# Side-chain replacements in a nanobody against PTS glucose transporter subunit IIA

The target was PTS glucose transporter subunit IIA from Criibacterium bergeronii.

Target sequence: MLFDFLKKSNKISVNSPVSGTVKNLSAVKDEAFSKGLLGNGLAVIPSSGEIYCPVDGTLVSVFSTGHAFGIRQENGVELILHIGVDTVRLKGKGFNSKVKQDQSVKKGDLLTICDFQLIRDSGYETDVILVVSNCSEDKMNFLVSENDKVDKTTDILEISE

Starting nanobody, numbered sequentially along the chain: QVQLQESGGGLVQAGGSLRLSCAASGSISASSSMGWYRQAPGKQRELVAAIRAIGRAIYANSVKGRFTISRDNAANTVYLQMNSLKPEDTAVYYCNVVERDPDEGIANYWGQGTQVTVSS

Folding the sequences together gives this model.
């Protein structure tokens, strides 16, 4: 019984998409994220503008405004990476996407460069939000806590297959 | 375009039960959240319960243990079983779908609402 359970354990690590400070998902000022309606995850308050791919996979969506990305791993796990709160209203201002729909990507690939000072000056929260949209919560193990400093090489989350 | 149709509301005595259902017309994402909000007179709309296709149900504290949400993904239908109803549960109940939208980010769809009235 125990060995059968262990045989199915295959863990995928997820890196931080940005340098910054970890923020609990529940503290994000958007109910769709903070109440877990789109999945469980966390946010990072960014200290720099470079946004990196947190996992190997395929960009199943690249929003035309450049503020959000859908990433699917080969095992079918999907992540939503959403930059800021209500930032779709900037209509692409402050976002410089470096990737295209359906592109294959690897951990650490640059996805976009964000002008977070412009985003803040426009009145928007800058939280970089990462959620796993199609995974049961009991398969997720967080490796960081609120207020931890992270960068693109920091493992923030493990997903059990 | 997604349209939501609620049913199952009505008048019930305190301690009674009702079952709400909401069918979505059109295609919704498998990663969507389906759920229920309610609005009592003079109060703000509040989340009652929500459920993704995969994951645990989410409940407001005031309804935990009394309400059960469930979802039929093949039928794009969400249900709310409401037991041990109290007068404080009196409200218009709105079906809600939240999903990722490739052009607008997050899309919210709302039903027209169904009245639930719990008499003492």
């Amino acid at each position: 019984m125990l060995f059968d359970f262990l045989k199915k354990s295959n863990k995928i690590s997820v890196n931080s998409p940005v340098s910054g400070t970890v923020k609990n998902l529940s503290a994000v000022k958007d109910e769709a994220f903070s109440k877990g309606l789109l999945g469980n995850g966390l946010a990072v308050i960014p200290s720099s503008g470079e946004i990196y791919c947190p996992v190997d996979g395929t960009l199943v969506s690249v929003f035309s405004t450049g503020h959000a990305f859908g990433i699917r791993q080969e095992n079918g796990v999907e992540l939503i990476l959403h930059i800021g709160v209500d930032t779709v209203r900037l209509k692409g201002k402050g976002f410089n996407s470096k990737v295209k729909q359906d592109q294959s990507v690897k951990k650490g690939d640059l996805l976009t460069i964000c002008d977070f000072q412009l985003i803040r000056d426009s009145g928007y929260e800058t939280d970089v939000i990462l959620v796993v949209s199609n995974c049961s919560e009991d398969k997720m193990n967080f490796l960081v806590s609120e207020n931890d400093k992270v960068d693109k090489t920091t493992d923030i989350l493990e997903i059990s297959e | 375009q997604v349209q939501l149709q609620e049913s199952g509301g009505g008048l019930v005595q305190a301690g009674g039960s009702l079952r709400l259902s909401c069918a979505a017309s059109g295609s919704i994402s498998a990663s969507s959240s389906m759920g229920w909000y309610r609005q009592a007179p003079g109060k703000q709309r509040e989340l009652v319960a929500a459920i993704r296709a995969i994951g645990r149900a989410i409940y407001a504290n005031s309804v935990k243990g009394r309400f059960t949400i469930s979802r039929d993904n093949a039928a794009n239908t969400v249900y709310l079983q409401m037991n041990s109803l109290k007068p404080e549960d009196t409200a218009v109940y709105y079906c809600n779908v939240v999903e990722r939208d490739p052009d607008e980010g997050i899309a919210n769809y709302w039903g027209q609402g169904t009245q639930v009235t719990v008499s003492s």

All structures and outcomes here were predicted by computation, and none was measured.

## Arg56→Gln

Binder Arg56, in CDR2, lay against target Glu137 and hydrogen-bonded to it through its own backbone. With glutamine there, the variant was predicted to bind more strongly than the starting design.

Gln56 also touched and hydrogen-bonded to Glu137. Binder Ser33 gained a hydrogen bond to the target's Leu37 backbone, and binder Ile54 reached target Asn134, while binder Arg52 lost its salt bridge to Glu137 and its contact with target Leu38. The benefit may have come from this wider resettling. Gln56 was carried forward.

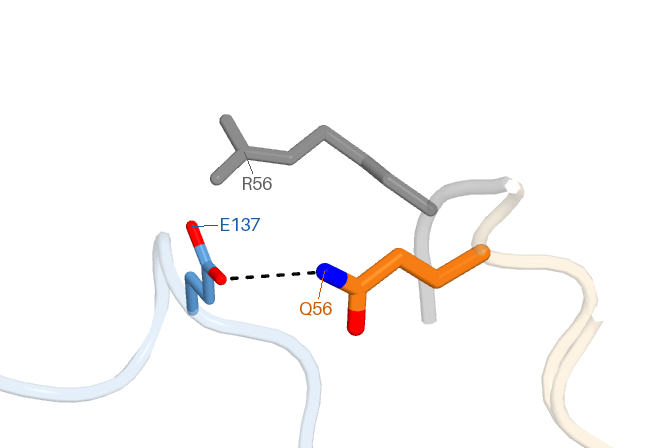
Arg56→Gln beside target Glu137, with the old side chain gray, the new one orange and the target blue. Dashes in these pictures mark polar contacts in a single prediction; the text goes by what most predictions agree on, which may be fewer bonds.

## Arg100→Ile

In CDR3, binder Arg100 rested against target Ile80. The prediction was that isoleucine here would greatly improve binding over the best design so far.

Ile100 nestled among target Phe33, Leu38, Phe63 and Ile80. These side chains are all nonpolar, so a branched hydrocarbon probably suited them better than arginine, whose charge is costly to take out of water. The gain came even though binder Gln56 lost its hydrogen bond to target Glu137. Ile100 was kept.

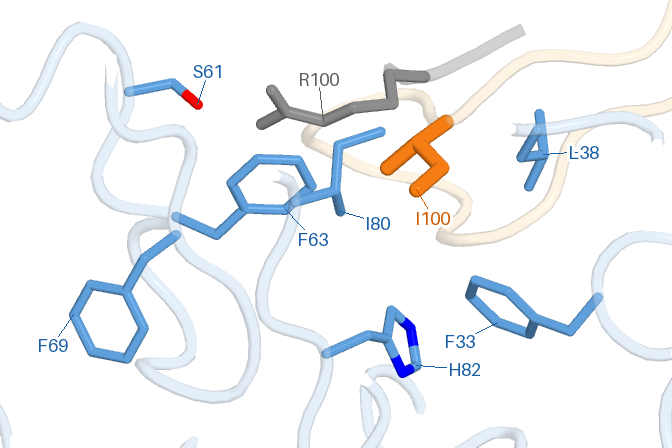
Arg100→Ile among target residues including Phe33, Leu38, Phe63 and Ile80.

## Ser33→Phe/Ala50→Ser/Glu104→Asp

Binder Ser33 touched target Leu37 and hydrogen-bonded to its backbone, Ala50 grazed the same leucine, and Glu104 skimmed target Val88. With all three replaced, modelled binding deteriorated sharply.

No reliable bound arrangement emerged, so there were no new contacts to read. Phenylalanine lacks serine's hydroxyl and may have crowded Leu37, but the three replacements could not be separated. None was retained.

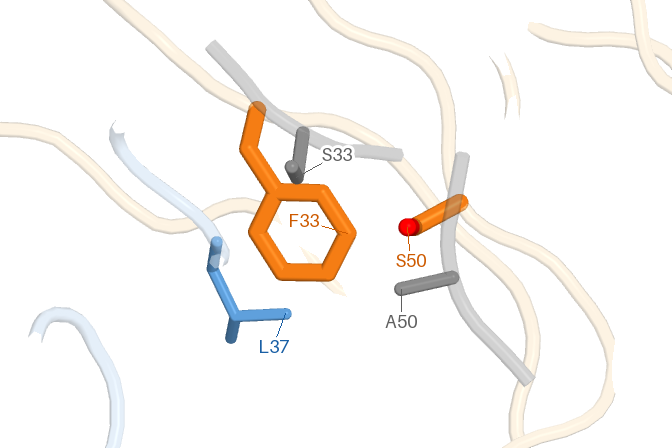
Ser33→Phe/Ala50→Ser beside target Leu37.

## Ser31→Tyr/Gly105→Tyr/Ile106→Tyr

Binder Ser31 lightly touched target Leu37, Leu38, Ile80 and Ser133. In CDR3, Gly105 grazed target His67 and Val88, and Ile106 leaned on target Phe33. The three tyrosines were predicted to make a looser binder than the best design so far.

Tyr31 hydrogen-bonded to target Glu78, and both Tyr105 and Tyr106 to target Asp30, each with additional packing. However, binder Arg52, Val98 and Ile100 lost contact with target Gly39, Leu37 and Phe63, respectively. The bulky rings may have bought their new contacts by disturbing the existing fit. The variant was dropped.

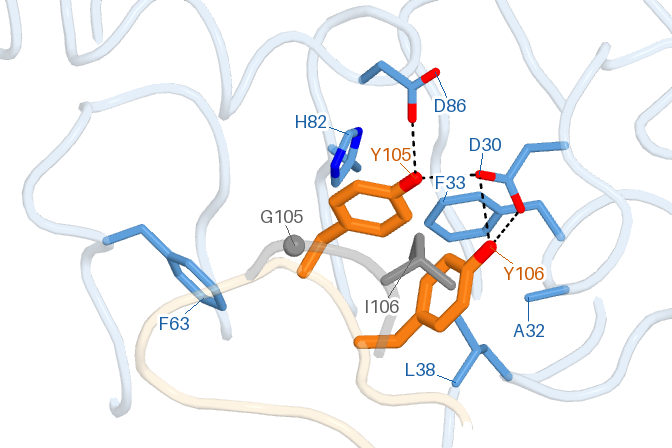
Gly105→Tyr/Ile106→Tyr with target residues including Asp30, Phe33, Leu38 and His82.

## Val98→Phe

Binder Val98, in CDR3, sat against target Leu37. Introducing phenylalanine severely compromised the computed affinity.

Phe98 still touched Leu37 and also reached target Ala32. Meanwhile binder Arg52 came against Leu37 and lost its hydrogen bond to the target's Cys135 backbone. A plausible reading is that the ring was too large for this spot and shifted the binder enough to affect CDR2. Valine stayed.

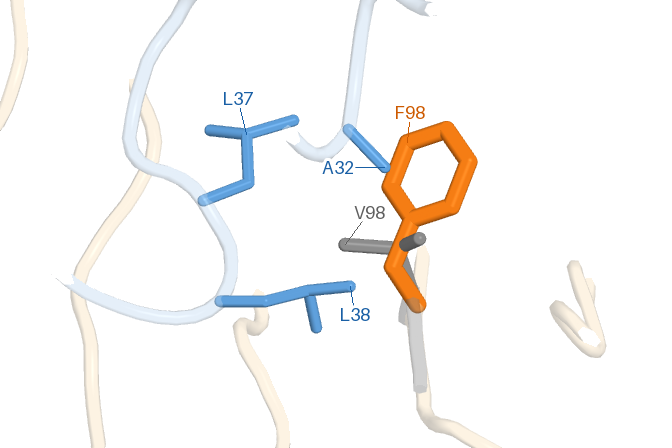
Val98→Phe with target Ala32, Leu37 and Leu38.

## Ser31→Ile/Ile54→Asp/Gln56→Arg

Binder Ile54 lay along target Asn134, Cys135 and Ser136. Ser31 had only its glancing contacts, and Gln56 by now just brushed target Ser136 and Glu137. In silico, this variant's affinity declined relative to the best design so far.

Ile31 met target Ile80 and Arg56 met Ser136, but Asp54 held on to Asn134 alone. Binder Arg52 lost its hydrogen bond to the target's Val132 backbone. Putting a charge where a nonpolar side chain had covered the target loop may have been costly, though that replacement was not tested alone. All three were discarded.

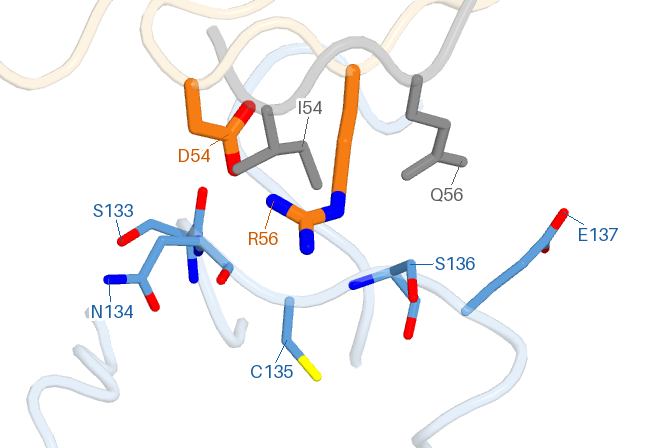
Ile54→Asp/Gln56→Arg along target Ser133 to Glu137.

## Ser31→Phe/Asp101→Ser/Asp103→Glu

All three binder residues made only marginal contacts: Ser31 around target Ile80 and Ser133, Asp101 with target Phe63, and Asp103 with target Val88. When binding was assessed, the variant was predicted to bind less strongly than the best design so far.

Phe31 settled against target Glu78, Ser133 and Asn134, while Ser101 and Glu103 remained marginal. Hydrogen bonds from binder Ser33 and Arg52 to the target backbone, at Leu37 and Cys135 respectively, disappeared. As with tyrosine, a ring at position 31 may have nudged its neighbours out of place. The variant was set aside.

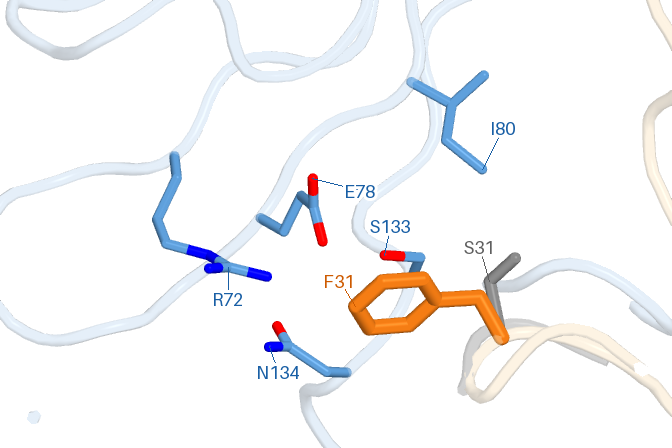
Ser31→Phe with target Arg72, Glu78, Ile80, Ser133 and Asn134.

## Asp103→Glu

Binder Asp103, which skimmed target Val88, was next replaced alone. With glutamate there, binding was expected to be essentially untouched.

The longer side chain hydrogen-bonded to target Ser64, perhaps gaining little because water competes for such bonds. This result also suggested that the previous variant's decline involved its other replacements. Asp103 remained.

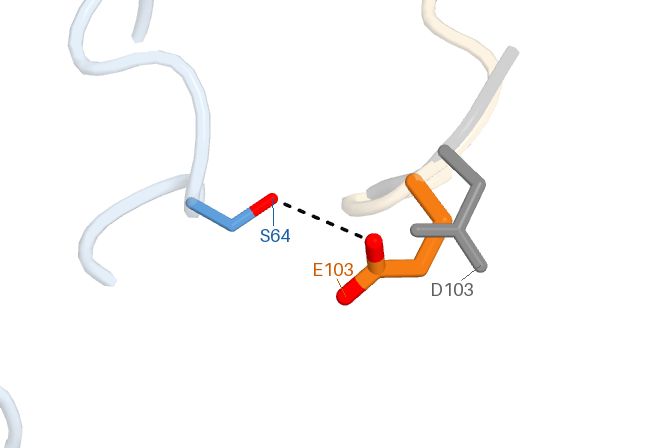
Asp103→Glu beside target Ser64.

## Ile54→Phe/Glu104→Gly/Gly105→Ala

Binder Ile54 covered target Asn134 to Ser136, while Glu104 grazed target Val88 and Gly105 grazed both Val88 and target His67. With these replacements, predicted binding improved over the best design so far.

Phe54 lay against target Asn134 and Cys135, the backbone of Gly104 hydrogen-bonded to His67, and Ala105 lightly touched Val88. Glycine's flexibility may have let CDR3 turn its backbone toward the histidine, while phenylalanine kept nonpolar cover on the target loop. No single replacement could be credited, and all three were carried forward.

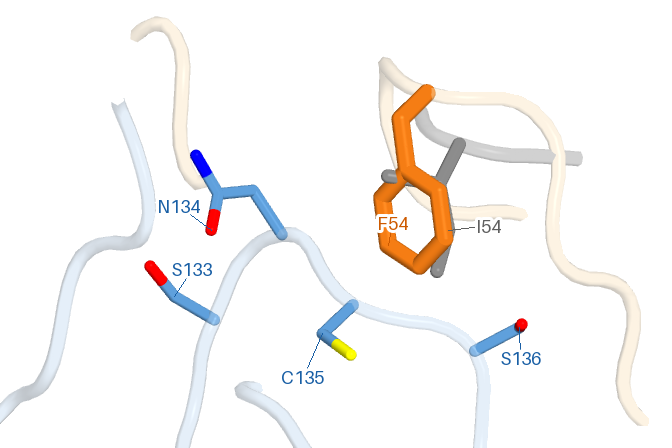
Ile54→Phe along target Ser133, Asn134, Cys135 and Ser136.

## Gly104→Pro

Binder Gly104 now made that backbone hydrogen bond to target His67. Proline in its place was predicted to give a far looser binder than the best design so far.

The bond vanished, and Pro104 only brushed target Phe63 and Val88. Extra packing by binder Ala105 and Ile106 did not compensate. Proline has no backbone NH and restricts the shape of a loop, and either property could explain the loss. Gly104 was retained.

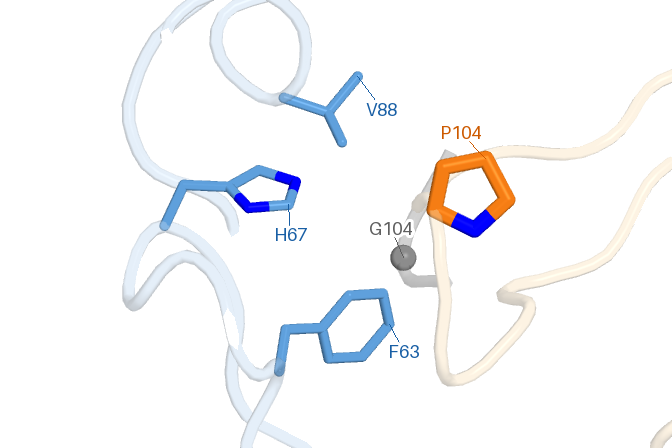
Gly104→Pro with target Phe63, His67 and Val88.

## Ile106→Val

Binder Ile106 rested on target Phe33. Introducing valine, one carbon smaller, roughly conserved the modelled affinity.

Val106 touched both Phe33 and target Leu38. Elsewhere, binder Tyr37 hydrogen-bonded to target Glu31 and binder Val98 reached target Ala32. Either branched side chain apparently served this nonpolar surface, and with no clear gain, isoleucine stayed.

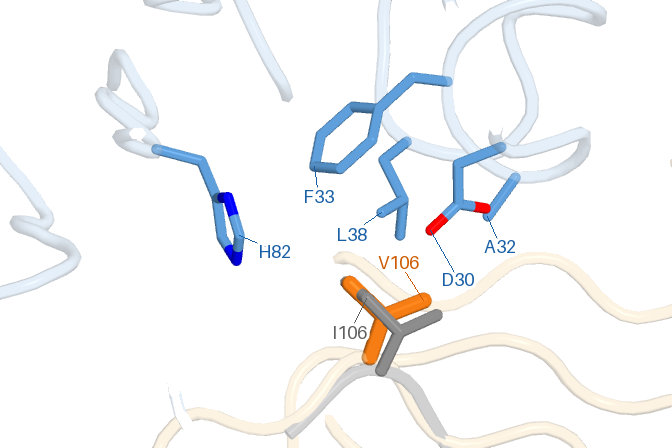
Ile106→Val with target Asp30, Ala32, Phe33, Leu38 and His82.

## Asn108→His

Binder Asn108, late in CDR3, had no persistent contact with the target. In silico, the histidine variant's affinity was on par with the best design so far.

His108 only just reached target Ala32, so it was probably too peripheral to matter. It was not adopted.

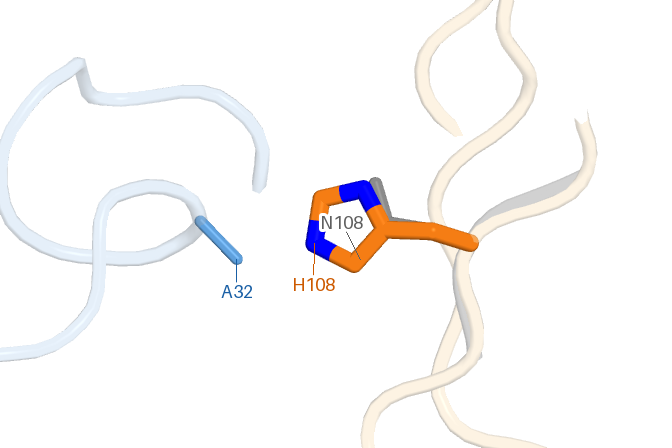
Asn108→His beside target Ala32.

## Ser32→Arg/Gln56→Val/Asp103→Glu

Binder Ser32 made no lasting target contact, Gln56 skimmed target Cys135 to Glu137, and Asp103 lightly touched target Phe63, Thr65, His67 and Val88. The variant was computed to bind less strongly than the best design so far.

The new residues showed the same pattern as the old, and binder Arg52 even gained a hydrogen bond to the target's Gly36 backbone. The contacts did not explain the decline. The replacements were dropped.

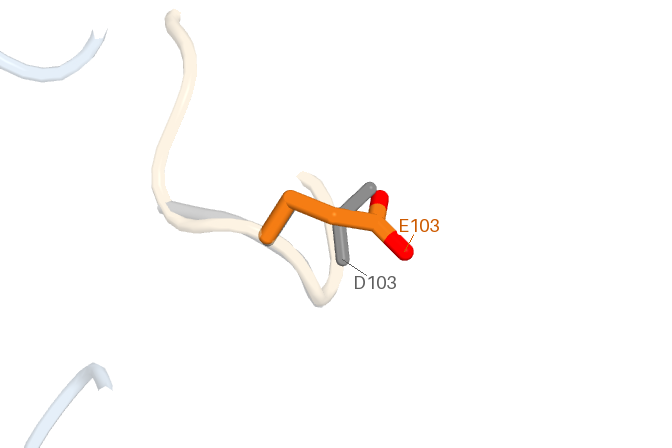
Asp103→Glu, with no target residue near enough to be drawn.

## Ala50→Val/Arg52→Ile/Gly104→Arg

Binder Arg52 lay against target Gly39 and hydrogen-bonded to the target backbone at Val132, Ser133 and Cys135. Binder Ala50 grazed target Leu37, and Gly104 bonded to target His67. The prediction was that replacing all three would badly compromise binding.

The binder could no longer be placed on the target with confidence. Isoleucine's side chain cannot donate hydrogen bonds to backbone carbonyls as arginine's does, making it a natural suspect, but added bulk at positions 50 and 104 could also have contributed. None was kept.

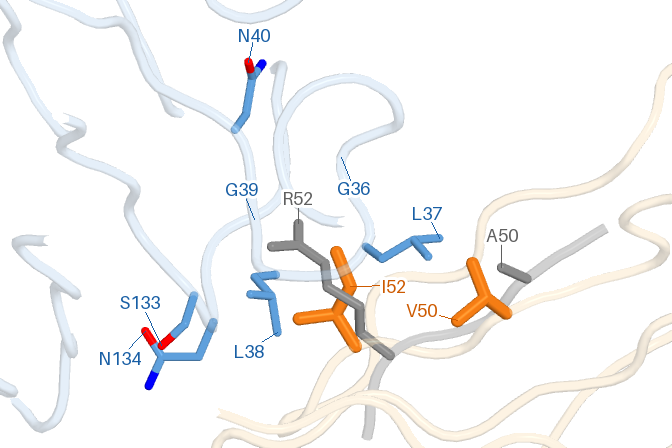
Ala50→Val/Arg52→Ile with target Gly36 to Asn40, Ser133 and Asn134.

## Ala53→Ser/Asp103→Glu/Asn108→His

Binder Ala53 and Asn108 had no stable target contacts, and Asp103 had only its light ones around target Phe63. With the three replacements, modelled binding held steady against the best design so far.

Ser53 found no lasting partner, Glu103 remained marginal, and His108 brushed target Ala32. Binder Tyr37 gained a hydrogen bond to target Glu31 without evident benefit. This agreed with the single replacements at 103 and 108, and the variant was not carried forward.

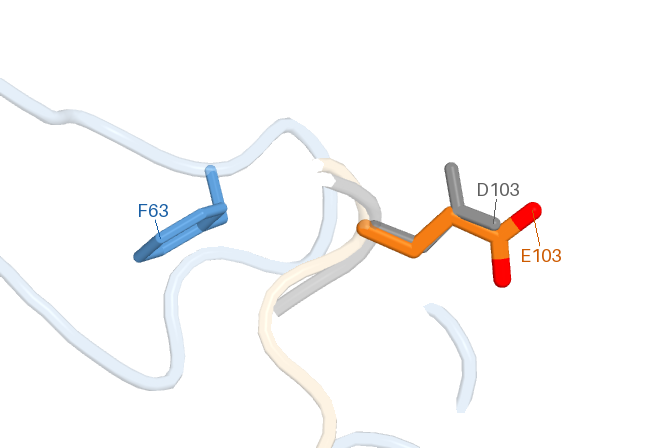
Asp103→Glu beside target Phe63.

## What the predictions favor against this target

The best design overall carried Ile54→Phe/Arg56→Gln/Arg100→Ile/Glu104→Gly/Gly105→Ala. It was predicted to bind far better than the starting nanobody, with a confidently modelled interface.

Final sequence: QVQLQESGGGLVQAGGSLRLSCAASGSISASSSMGWYRQAPGKQRELVAAIRAFGQAIYANSVKGRFTISRDNAANTVYLQMNSLKPEDTAVYYCNVVEIDPDGAIANYWGQGTQVTVSS

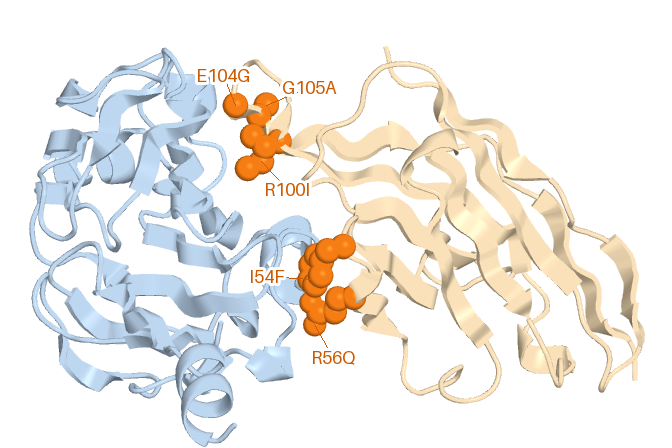
The final complex, with the target pale blue, the binder pale orange and the side chains that differ from the start as orange spheres.

The predictions favor compact, branched nonpolar side chains in CDR3 against the target patch formed by Phe33, Leu38, Phe63 and Ile80: isoleucine at binder position 100, valine at 98, and either at 106. They also favor glycine over proline at 104, where the backbone bonded to target His67.

In CDR2, they favor keeping Arg52 to hydrogen-bond with the target backbone, a nonpolar residue at 54 over target Asn134 and Cys135, and glutamine over arginine at 56. In CDR1, they favor keeping the small Ser33 beside target Leu37. The cases for positions 33, 52 and 54 rest on contacts and combined replacements only. Binder Tyr37, Leu47 and Ile58 completed the interface at target Glu31, Lys35 and Gly36, but were never varied.

The clearest things to avoid are phenylalanine at 98 and proline at 104. Larger residues at 31 also deserve caution, although they were only tried in combination, while the replacements at 53, 103 and 108 offered little. Overall, the predictions favor preserving the backbone hydrogen bonds and the snug nonpolar fit over adding contacts at the rim.